# Editing a nanobody against a protein from an uncultured bacterium

The target was a protein, or possibly one domain of it, from the uncultured bacterium genome assembly Metasoil_fosmids_resub.

Target sequence: MSGRKFQIVVLDRGFVYAGHVAIEGDWVDIEDAINLRYWGTTRGLGQLALEGPTDGTKIDRVGHVRAPIRALISLIDTREESWTQS

Starting nanobody, numbered sequentially along the chain: QVQLVESGGGLVQTGDSLRLSCAASGRTFHLFAMGWFRQAPGKERELVAAINNNGKRTYYADFAKGRFTISRDNAKNMLYLRMSSLKPEDTAVYYCAASSDGDPRKIKEDDVYWGQGTQVTVSS

The predicted pose of the binder on its target:
């Protein structure tokens, strides 16, 4: 998508999203956002980033999320073939 | 935003085959497990078949085994249900659903995003 990367977004208070991320001024902007309700992993978010959702992963459709950049804890690059259509 | 639109329903005769389609909008279709549910008049909605995000794992209700095949085309954002050997008791509104749970065996009516439904009527 338009120069955005699909990334896992960890926000303050433990909210974890994934989507097409851009930084726009003081905001983290996430298009096509999903909430990672349950990771469904044995090795945490790193596994999720590299290998994609498992049968144990629960996701909620959110759509578009904007969060203040001060709430951002980390952006985790995902492995493209595990998270995008091929 | 994900929107689910079913098509392919109609009136058919006992023994006929029919293919239902579900078009999904958005760029995250391939991340969701998907399912087909049906609801006959006066009955509760019931799961027909489910498929995981990459299409490699499926689940079928007992009444569907051997007669129905669920599949998906992630490149086209499409979910399908091929129904064969149709019987009058298969008459129902069929719904496409996107599941929050990635396990096709655990898809629940209260944990999905619904389409509008398509009517299938099987005459004797």

All structures and outcomes here were computed, and none was measured in an experiment.

## 1. Binder positions 57, 101 and 111

Changing arginine 57 to lysine, aspartate 101 to glutamate and aspartate 111 to tyrosine was predicted to weaken binding. In the binder's CDR2 loop, Arg57 had formed a salt bridge with target Asp55. In CDR3, Asp111 had paired with target Arg37 and Lys58, while Asp101 made little contact. Tyrosine cannot form salt bridges, a possible cause, but the variant had no reliable pose. The starting sequence remained the working design.

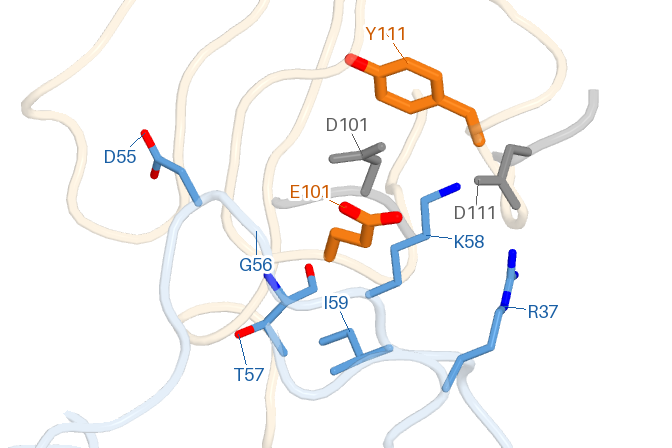
Aspartate 101 to glutamate and aspartate 111 to tyrosine, overlaid on the earlier pose near target Arg37, Asp55 and Lys58, with old side chains gray, new ones orange and target residues blue. In every panel, a dashed line is a polar contact in that particular model; the text counts only contacts that most of the models share.

## 2. Binder positions 52, 101 and 102

Asparagine 52 to glutamine, aspartate 101 to glutamate and glycine 102 to tyrosine together gave a predicted loss. The first two positions only grazed the target, whereas Gly102 had been hydrogen-bonded to target Thr57, backbone to backbone. An aromatic ring may have disturbed that pairing, though the new contacts were uncertain. The edits were dropped.

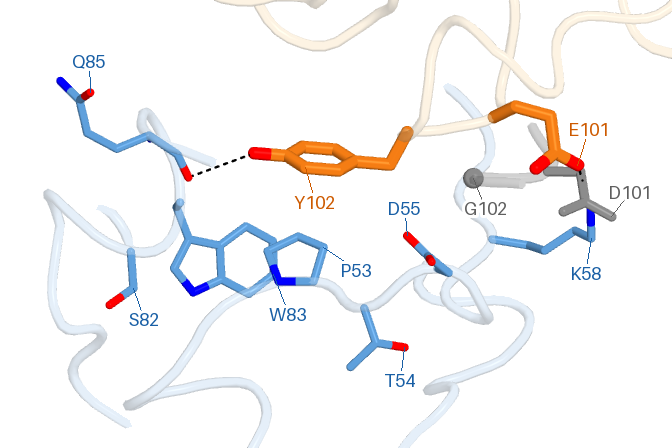
Glycine 102 to tyrosine and aspartate 101 to glutamate, with target Pro53, Thr54, Asp55 and Lys58.

## 3. Binder positions 31 and 100

With leucine 31 changed to phenylalanine and serine 100 to alanine, the nanobody was predicted to bind worse. Leu31, in CDR1, had rested against target Pro53 and Trp83, where a ring might not fit. Ser100 had hydrogen-bonded to target Asp60 and the Ile59 backbone, and alanine lacks its hydroxyl. No dependable pose emerged, and neither edit was kept.

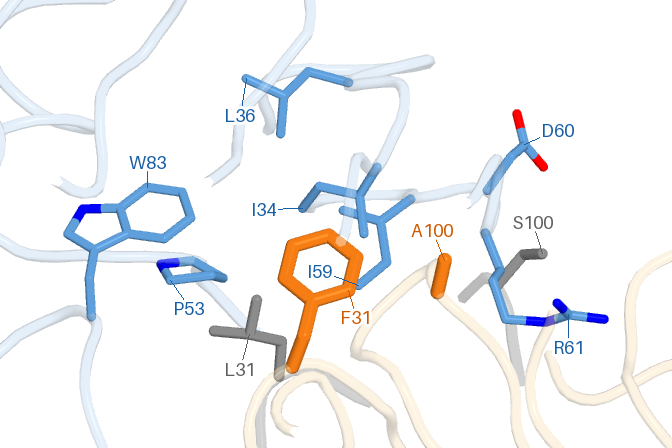
Leucine 31 to phenylalanine and serine 100 to alanine, overlaid on the earlier pose near target Pro53, Ile59, Asp60 and Trp83.

## 4. Binder positions 57 and 103

Arginine 57 to serine, combined with aspartate 103 to asparagine, was predicted to weaken binding. Both original residues had touched target Asp55, the arginine with an opposite charge and the aspartate with a like one. Losing the salt bridge may have outweighed any relief of repulsion, but the variant could not be placed with confidence. The working design stood.

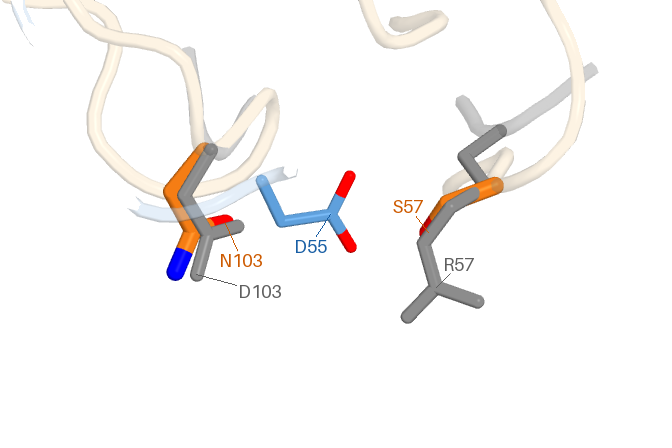
Aspartate 103 to asparagine and arginine 57 to serine, with target Asp55.

## 5. Binder positions 100 and 101

This step changed serine 100 to threonine and aspartate 101 to lysine, for a predicted loss. Threonine keeps a hydroxyl, but its extra methyl might crowd the backbone pairing with target Ile59. Lysine put a positive charge at a position that had brushed target Lys58. The pose was too uncertain to check either idea, and both edits were discarded.

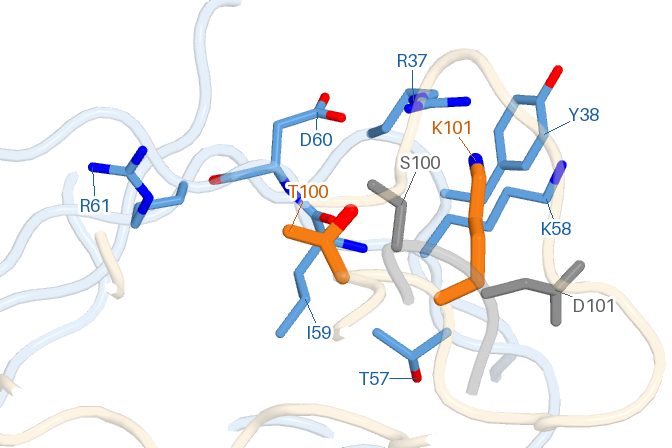
Serine 100 to threonine and aspartate 101 to lysine, overlaid on the earlier pose near target Arg37, Lys58, Ile59 and Asp60.

## 6. Binder positions 30, 31 and 102

A variant with histidine 30 changed to arginine, leucine 31 to isoleucine and glycine 102 to leucine was predicted to bind worse. His30 had lain against target Trp83, Thr84 and Gln85 and hydrogen-bonded to the Trp83 backbone. A long, flexible arginine may have replaced that compact ring poorly, and the other edits put branched side chains at existing contacts. The variant lacked a trustworthy pose and was set aside.

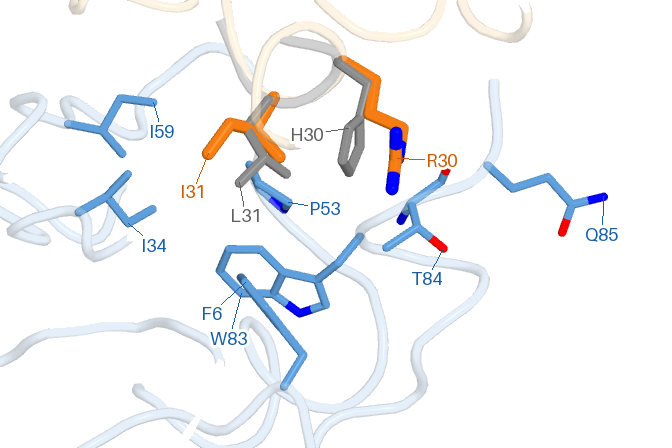
Leucine 31 to isoleucine and histidine 30 to arginine, with target Phe6, Pro53, Trp83 and Thr84.

## 7. Binder positions 31, 102 and 103

Leucine 31 to serine, glycine 102 to asparagine and aspartate 103 to asparagine produced a large predicted gain. The smaller Ser31 still touched target Trp83 but no longer Pro53. Asn102 kept the backbone pairing with target Thr57, packed against that residue and added a hydrogen bond to the Thr54 backbone. Asn103 lost a backbone bond to target Asp55 but stayed against it without the like charge.

Elsewhere, binder Thr28 and His30 reached target Phe6, and Thr28 bonded to the Asp32 backbone. Binder Arg27 and Ser100 lost hydrogen bonds to target His20 and Asp60, respectively. Neutral polar groups plausibly suited the target's acidic loop, but no edit could be credited alone, and Asn103 had also appeared in the predicted loss of step 4. This variant became the working design.

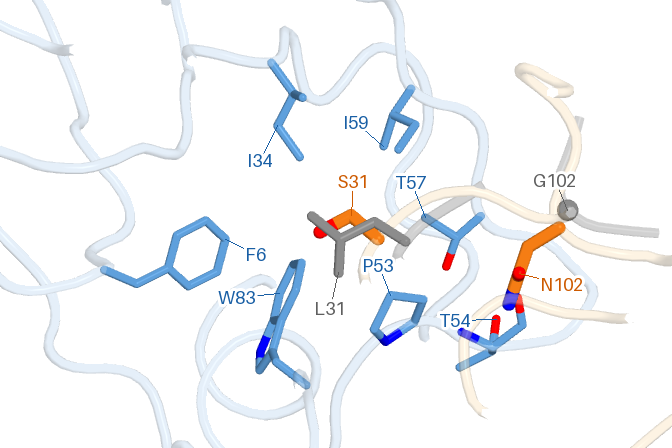
Leucine 31 to serine and glycine 102 to asparagine, with target Pro53, Thr54, Thr57 and Trp83.

## 8. Binder positions 30, 102 and 103

Changing histidine 30 to arginine, asparagine 102 to leucine and asparagine 103 to aspartate was predicted to weaken binding greatly. These edits removed the ring lying against target Phe6 and Trp83, took away the amide beside Thr54 and restored a negative charge near Asp55. Any of them could have mattered, and no reliable pose resulted. None was retained.

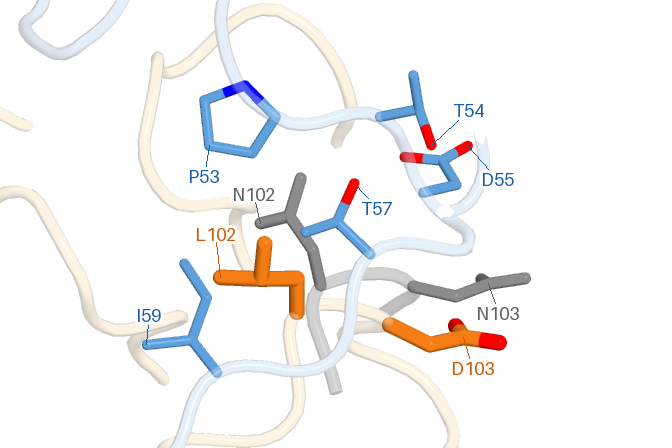
Asparagine 102 to leucine and asparagine 103 to aspartate, with target Thr54, Asp55 and Thr57.

## 9. Binder positions 27 and 32

A large predicted loss followed from arginine 27 to isoleucine with phenylalanine 32 to proline. Arg27 had formed salt bridges with target Glu31 and Asp32, a polar patch offering little to isoleucine. Phe32 had covered target Ile34, Ile59 and Arg61, and proline would both shrink that contact and constrain CDR1. The new contacts were unresolved, and the working design was unchanged.

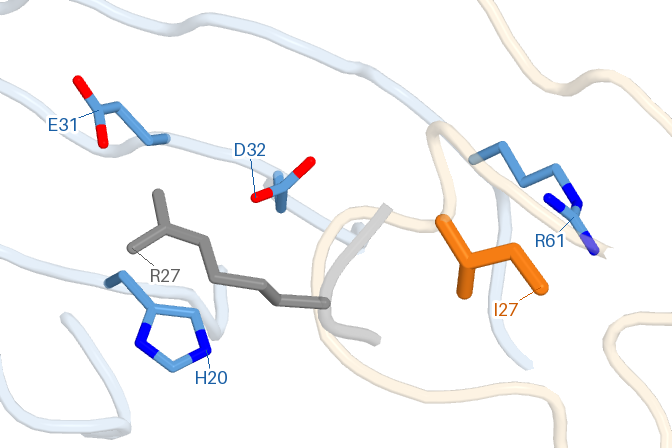
Arginine 27 to isoleucine, overlaid on the earlier pose near target His20, Glu31 and Asp32.

## 10. Binder positions 54, 98 and 113

Asparagine 54 to alanine, alanine 98 to isoleucine and tyrosine 113 to histidine gave a variant predicted to bind much worse. Only Tyr113 had made firm contact, packing against target Arg61 and bonding to its backbone. Histidine may have covered the arginine less well, or isoleucine may have distorted the base of CDR3. Without a credible pose the cause stayed open, and the edits were dropped.

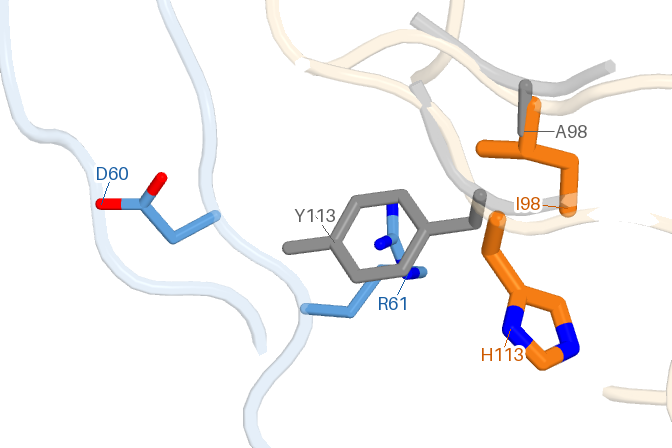
Tyrosine 113 to histidine and alanine 98 to isoleucine, with target Asp60 and Arg61.

## 11. Binder positions 27, 32 and 103

Arginine 27 to asparagine, phenylalanine 32 to leucine and asparagine 103 to arginine were together predicted to weaken binding sharply. The binder gave up its positive charge near target Glu31 and Asp32 and its ring against Ile34 and Ile59. Arginine at 103 might have complemented target Asp55, but the pose was too doubtful to show this. The variant was not kept.

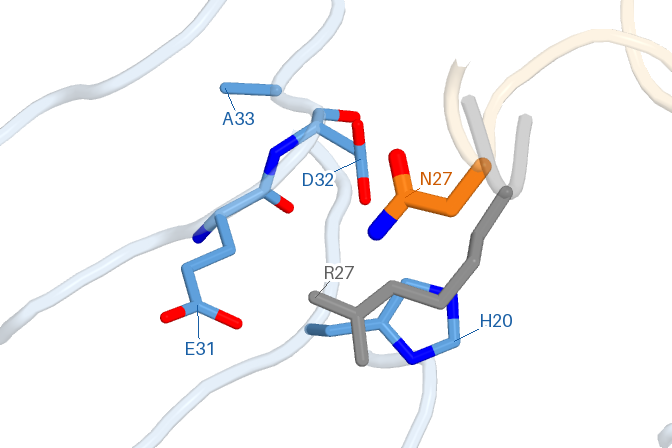
Arginine 27 to asparagine, overlaid on the earlier pose near target His20, Glu31 and Asp32.

## 12. Binder positions 53 and 113

Asparagine 53 to serine and tyrosine 113 to phenylalanine were predicted to strengthen binding. Ser53, in CDR2, kept only a faint contact with target Pro53. Phe113 still packed against target Arg61 but lost the hydrogen bond to its backbone, while binder Val2 traded packing on Arg61 for a backbone hydrogen bond. The tyrosine hydroxyl thus seemed dispensable, although the contacts did not clearly explain the gain. Both edits entered the working design.

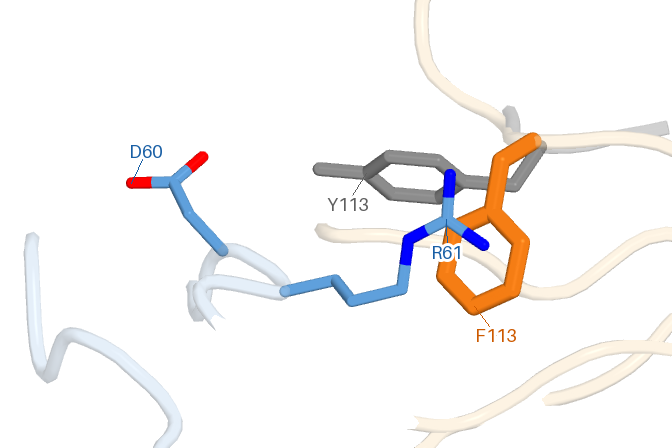
Tyrosine 113 to phenylalanine, with target Asp60 and Arg61.

## 13. Binder positions 31 and 101

With serine 31 changed to arginine and aspartate 101 to tyrosine, the predicted loss was large. Ser31 had sat against target Trp83, where a long, charged side chain may have been hard to accommodate. Tyrosine also added bulk between two binder residues paired with the target backbone. No convincing pose was found, and neither edit was carried forward.

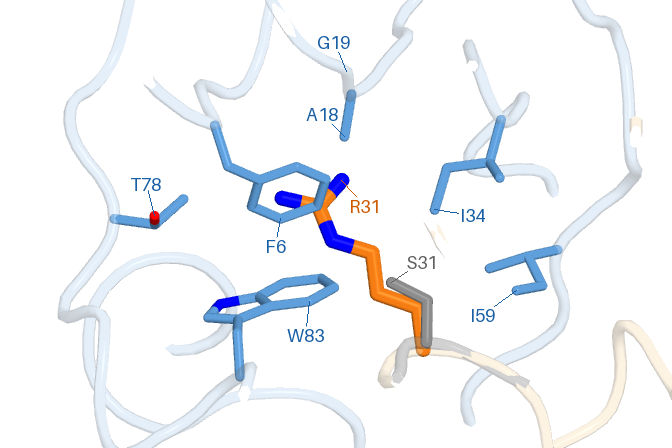
Serine 31 to arginine, overlaid on the earlier pose near target Phe6, Ile34, Ile59 and Trp83.

## 14. Binder positions 102 and 103

Changing both asparagine 102 and asparagine 103 to aspartate was predicted to weaken binding greatly. Aspartate has nearly the shape of asparagine, but it is negative and its side chain cannot donate a hydrogen bond. Repulsion from target Asp55 and loss of the bond to the Thr54 backbone were therefore likely causes, though the pose was uncertain. The asparagines stayed.

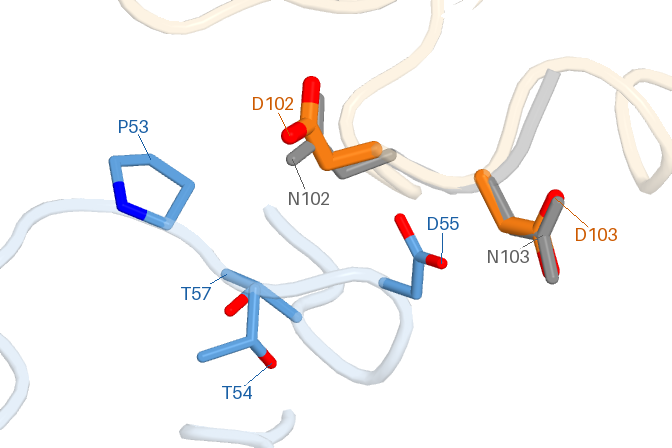
Asparagines 102 and 103 to aspartate, overlaid on the earlier pose near target Thr54, Asp55 and Thr57.

## 15. Binder positions 32 and 102

The variant with phenylalanine 32 changed to tyrosine and asparagine 102 to leucine was predicted to bind far worse. Tyrosine could have pushed a hydroxyl against the nonpolar target residues Ile34 and Ile59, while leucine offered no polar side chain to Thr54. Neither effect could be seen in a dependable pose. The working design remained.

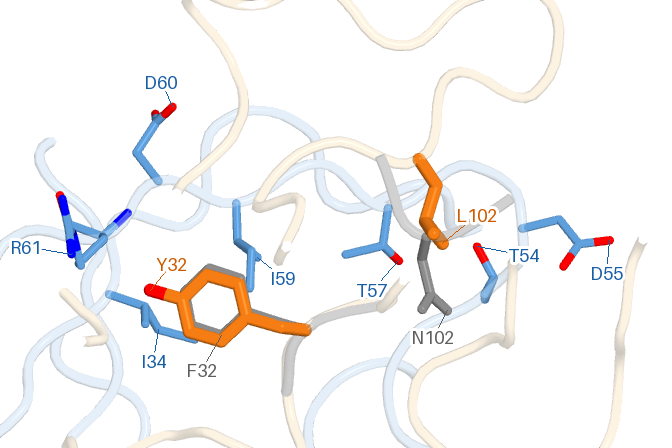
Asparagine 102 to leucine and phenylalanine 32 to tyrosine, overlaid on the earlier pose near target Ile34, Thr54, Thr57 and Ile59.

## 16. Binder positions 27 and 54

Arginine 27 to lysine and asparagine 54 to lysine brought a predicted gain. Lys27 lost the salt bridges to target Glu31 and Asp32, but packed against His20 and Asp32 and bonded to Asp32 through its own backbone. Asn54 had only skimmed target Gln85 and Ser86, whereas Lys54 hydrogen-bonded to the Glu51 backbone and lay against Gly52. Its longer reach may have helped, though the edits were not tested separately. Both joined the working design.

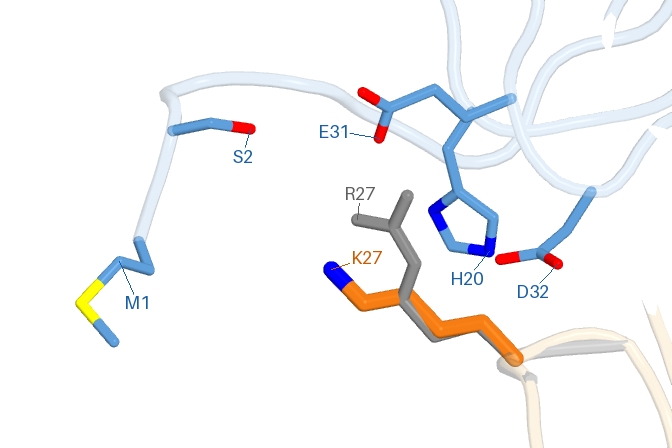
Arginine 27 to lysine, with target His20, Glu31 and Asp32.

## 17. Binder positions 32 and 100

Phenylalanine 32 to glutamine with serine 100 to tryptophan led to a large predicted loss. Glutamine put a polar group where the ring had covered target Ile34 and Ile59. Tryptophan was probably too bulky for the close backbone pairing with Ile59. The variant could not be positioned reliably and was discarded.

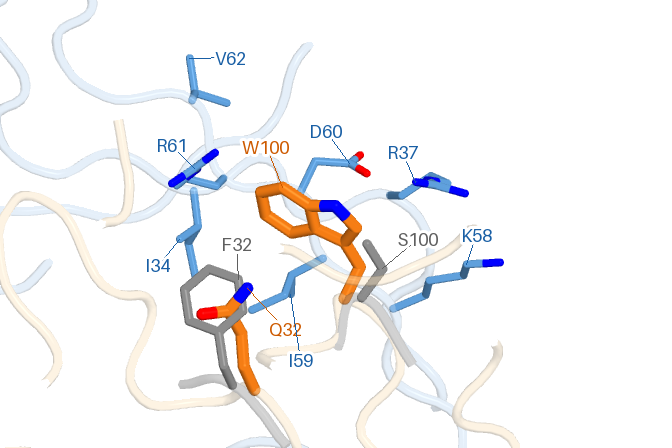
Serine 100 to tryptophan and phenylalanine 32 to glutamine, overlaid on the earlier pose near target Ile34, Ile59, Asp60 and Arg61.

## 18. Binder positions 26 and 54

Changing glycine 26 to leucine and lysine 54 to glutamate was predicted to weaken binding greatly. Glutamate removed the side-chain donor to the target Glu51 backbone and brought a like charge toward that residue. Gly26 had scarcely met target Asp32, but its flexibility may have mattered to the shape of CDR1. The new pose was unreliable, and the edits were dropped.

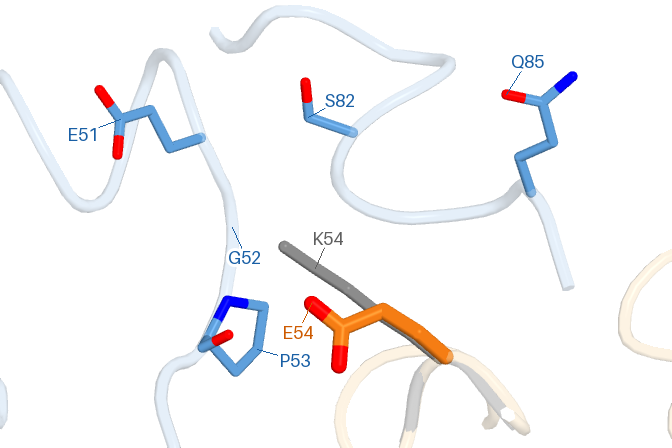
Lysine 54 to glutamate, overlaid on the earlier pose near target Glu51, Gly52 and Pro53.

## What the predictions favored

The best design came from step 16. It carried Lys27, Ser31, Ser53, Lys54, Asn102, Asn103 and Phe113, had a confidently modelled interface, and was predicted to bind far better than the starting nanobody.

Final sequence: QVQLVESGGGLVQTGDSLRLSCAASGKTFHSFAMGWFRQAPGKERELVAAINSKGKRTYYADFAKGRFTISRDNAKNMLYLRMSSLKPEDTAVYYCAASSDNNPRKIKEDDVFWGQGTQVTVSS

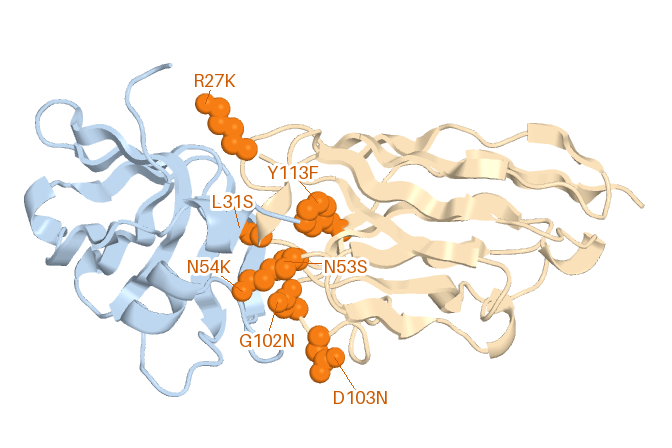
The whole final complex, with the target pale blue, the binder pale orange and side chains that differ from the start as orange spheres.

Because edits always came in groups, the preferences at single positions remained inferences. In CDR3, the predictions favored a small Ser100 paired with the backbone of target Ile59, and neutral asparagines at 102 and 103 along the target's Thr54 to Thr57 loop. They also favored rings at three binder positions: His30 against target Phe6 and Trp83, Phe32 over Ile34 and Ile59, and Phe113 against Arg61. A small serine suited binder position 31, beside target Trp83. Positive side chains at binder positions 27, 54 and 57 faced target Asp32, Glu51 and Asp55, respectively.

The predictions argued against negative charge at binder positions 54, 102 and 103, added bulk at 31 and 100, and large hydrophobic side chains at 102. Every variant that replaced binder His30, Phe32, Arg57 or Ser100 was also predicted to bind worse.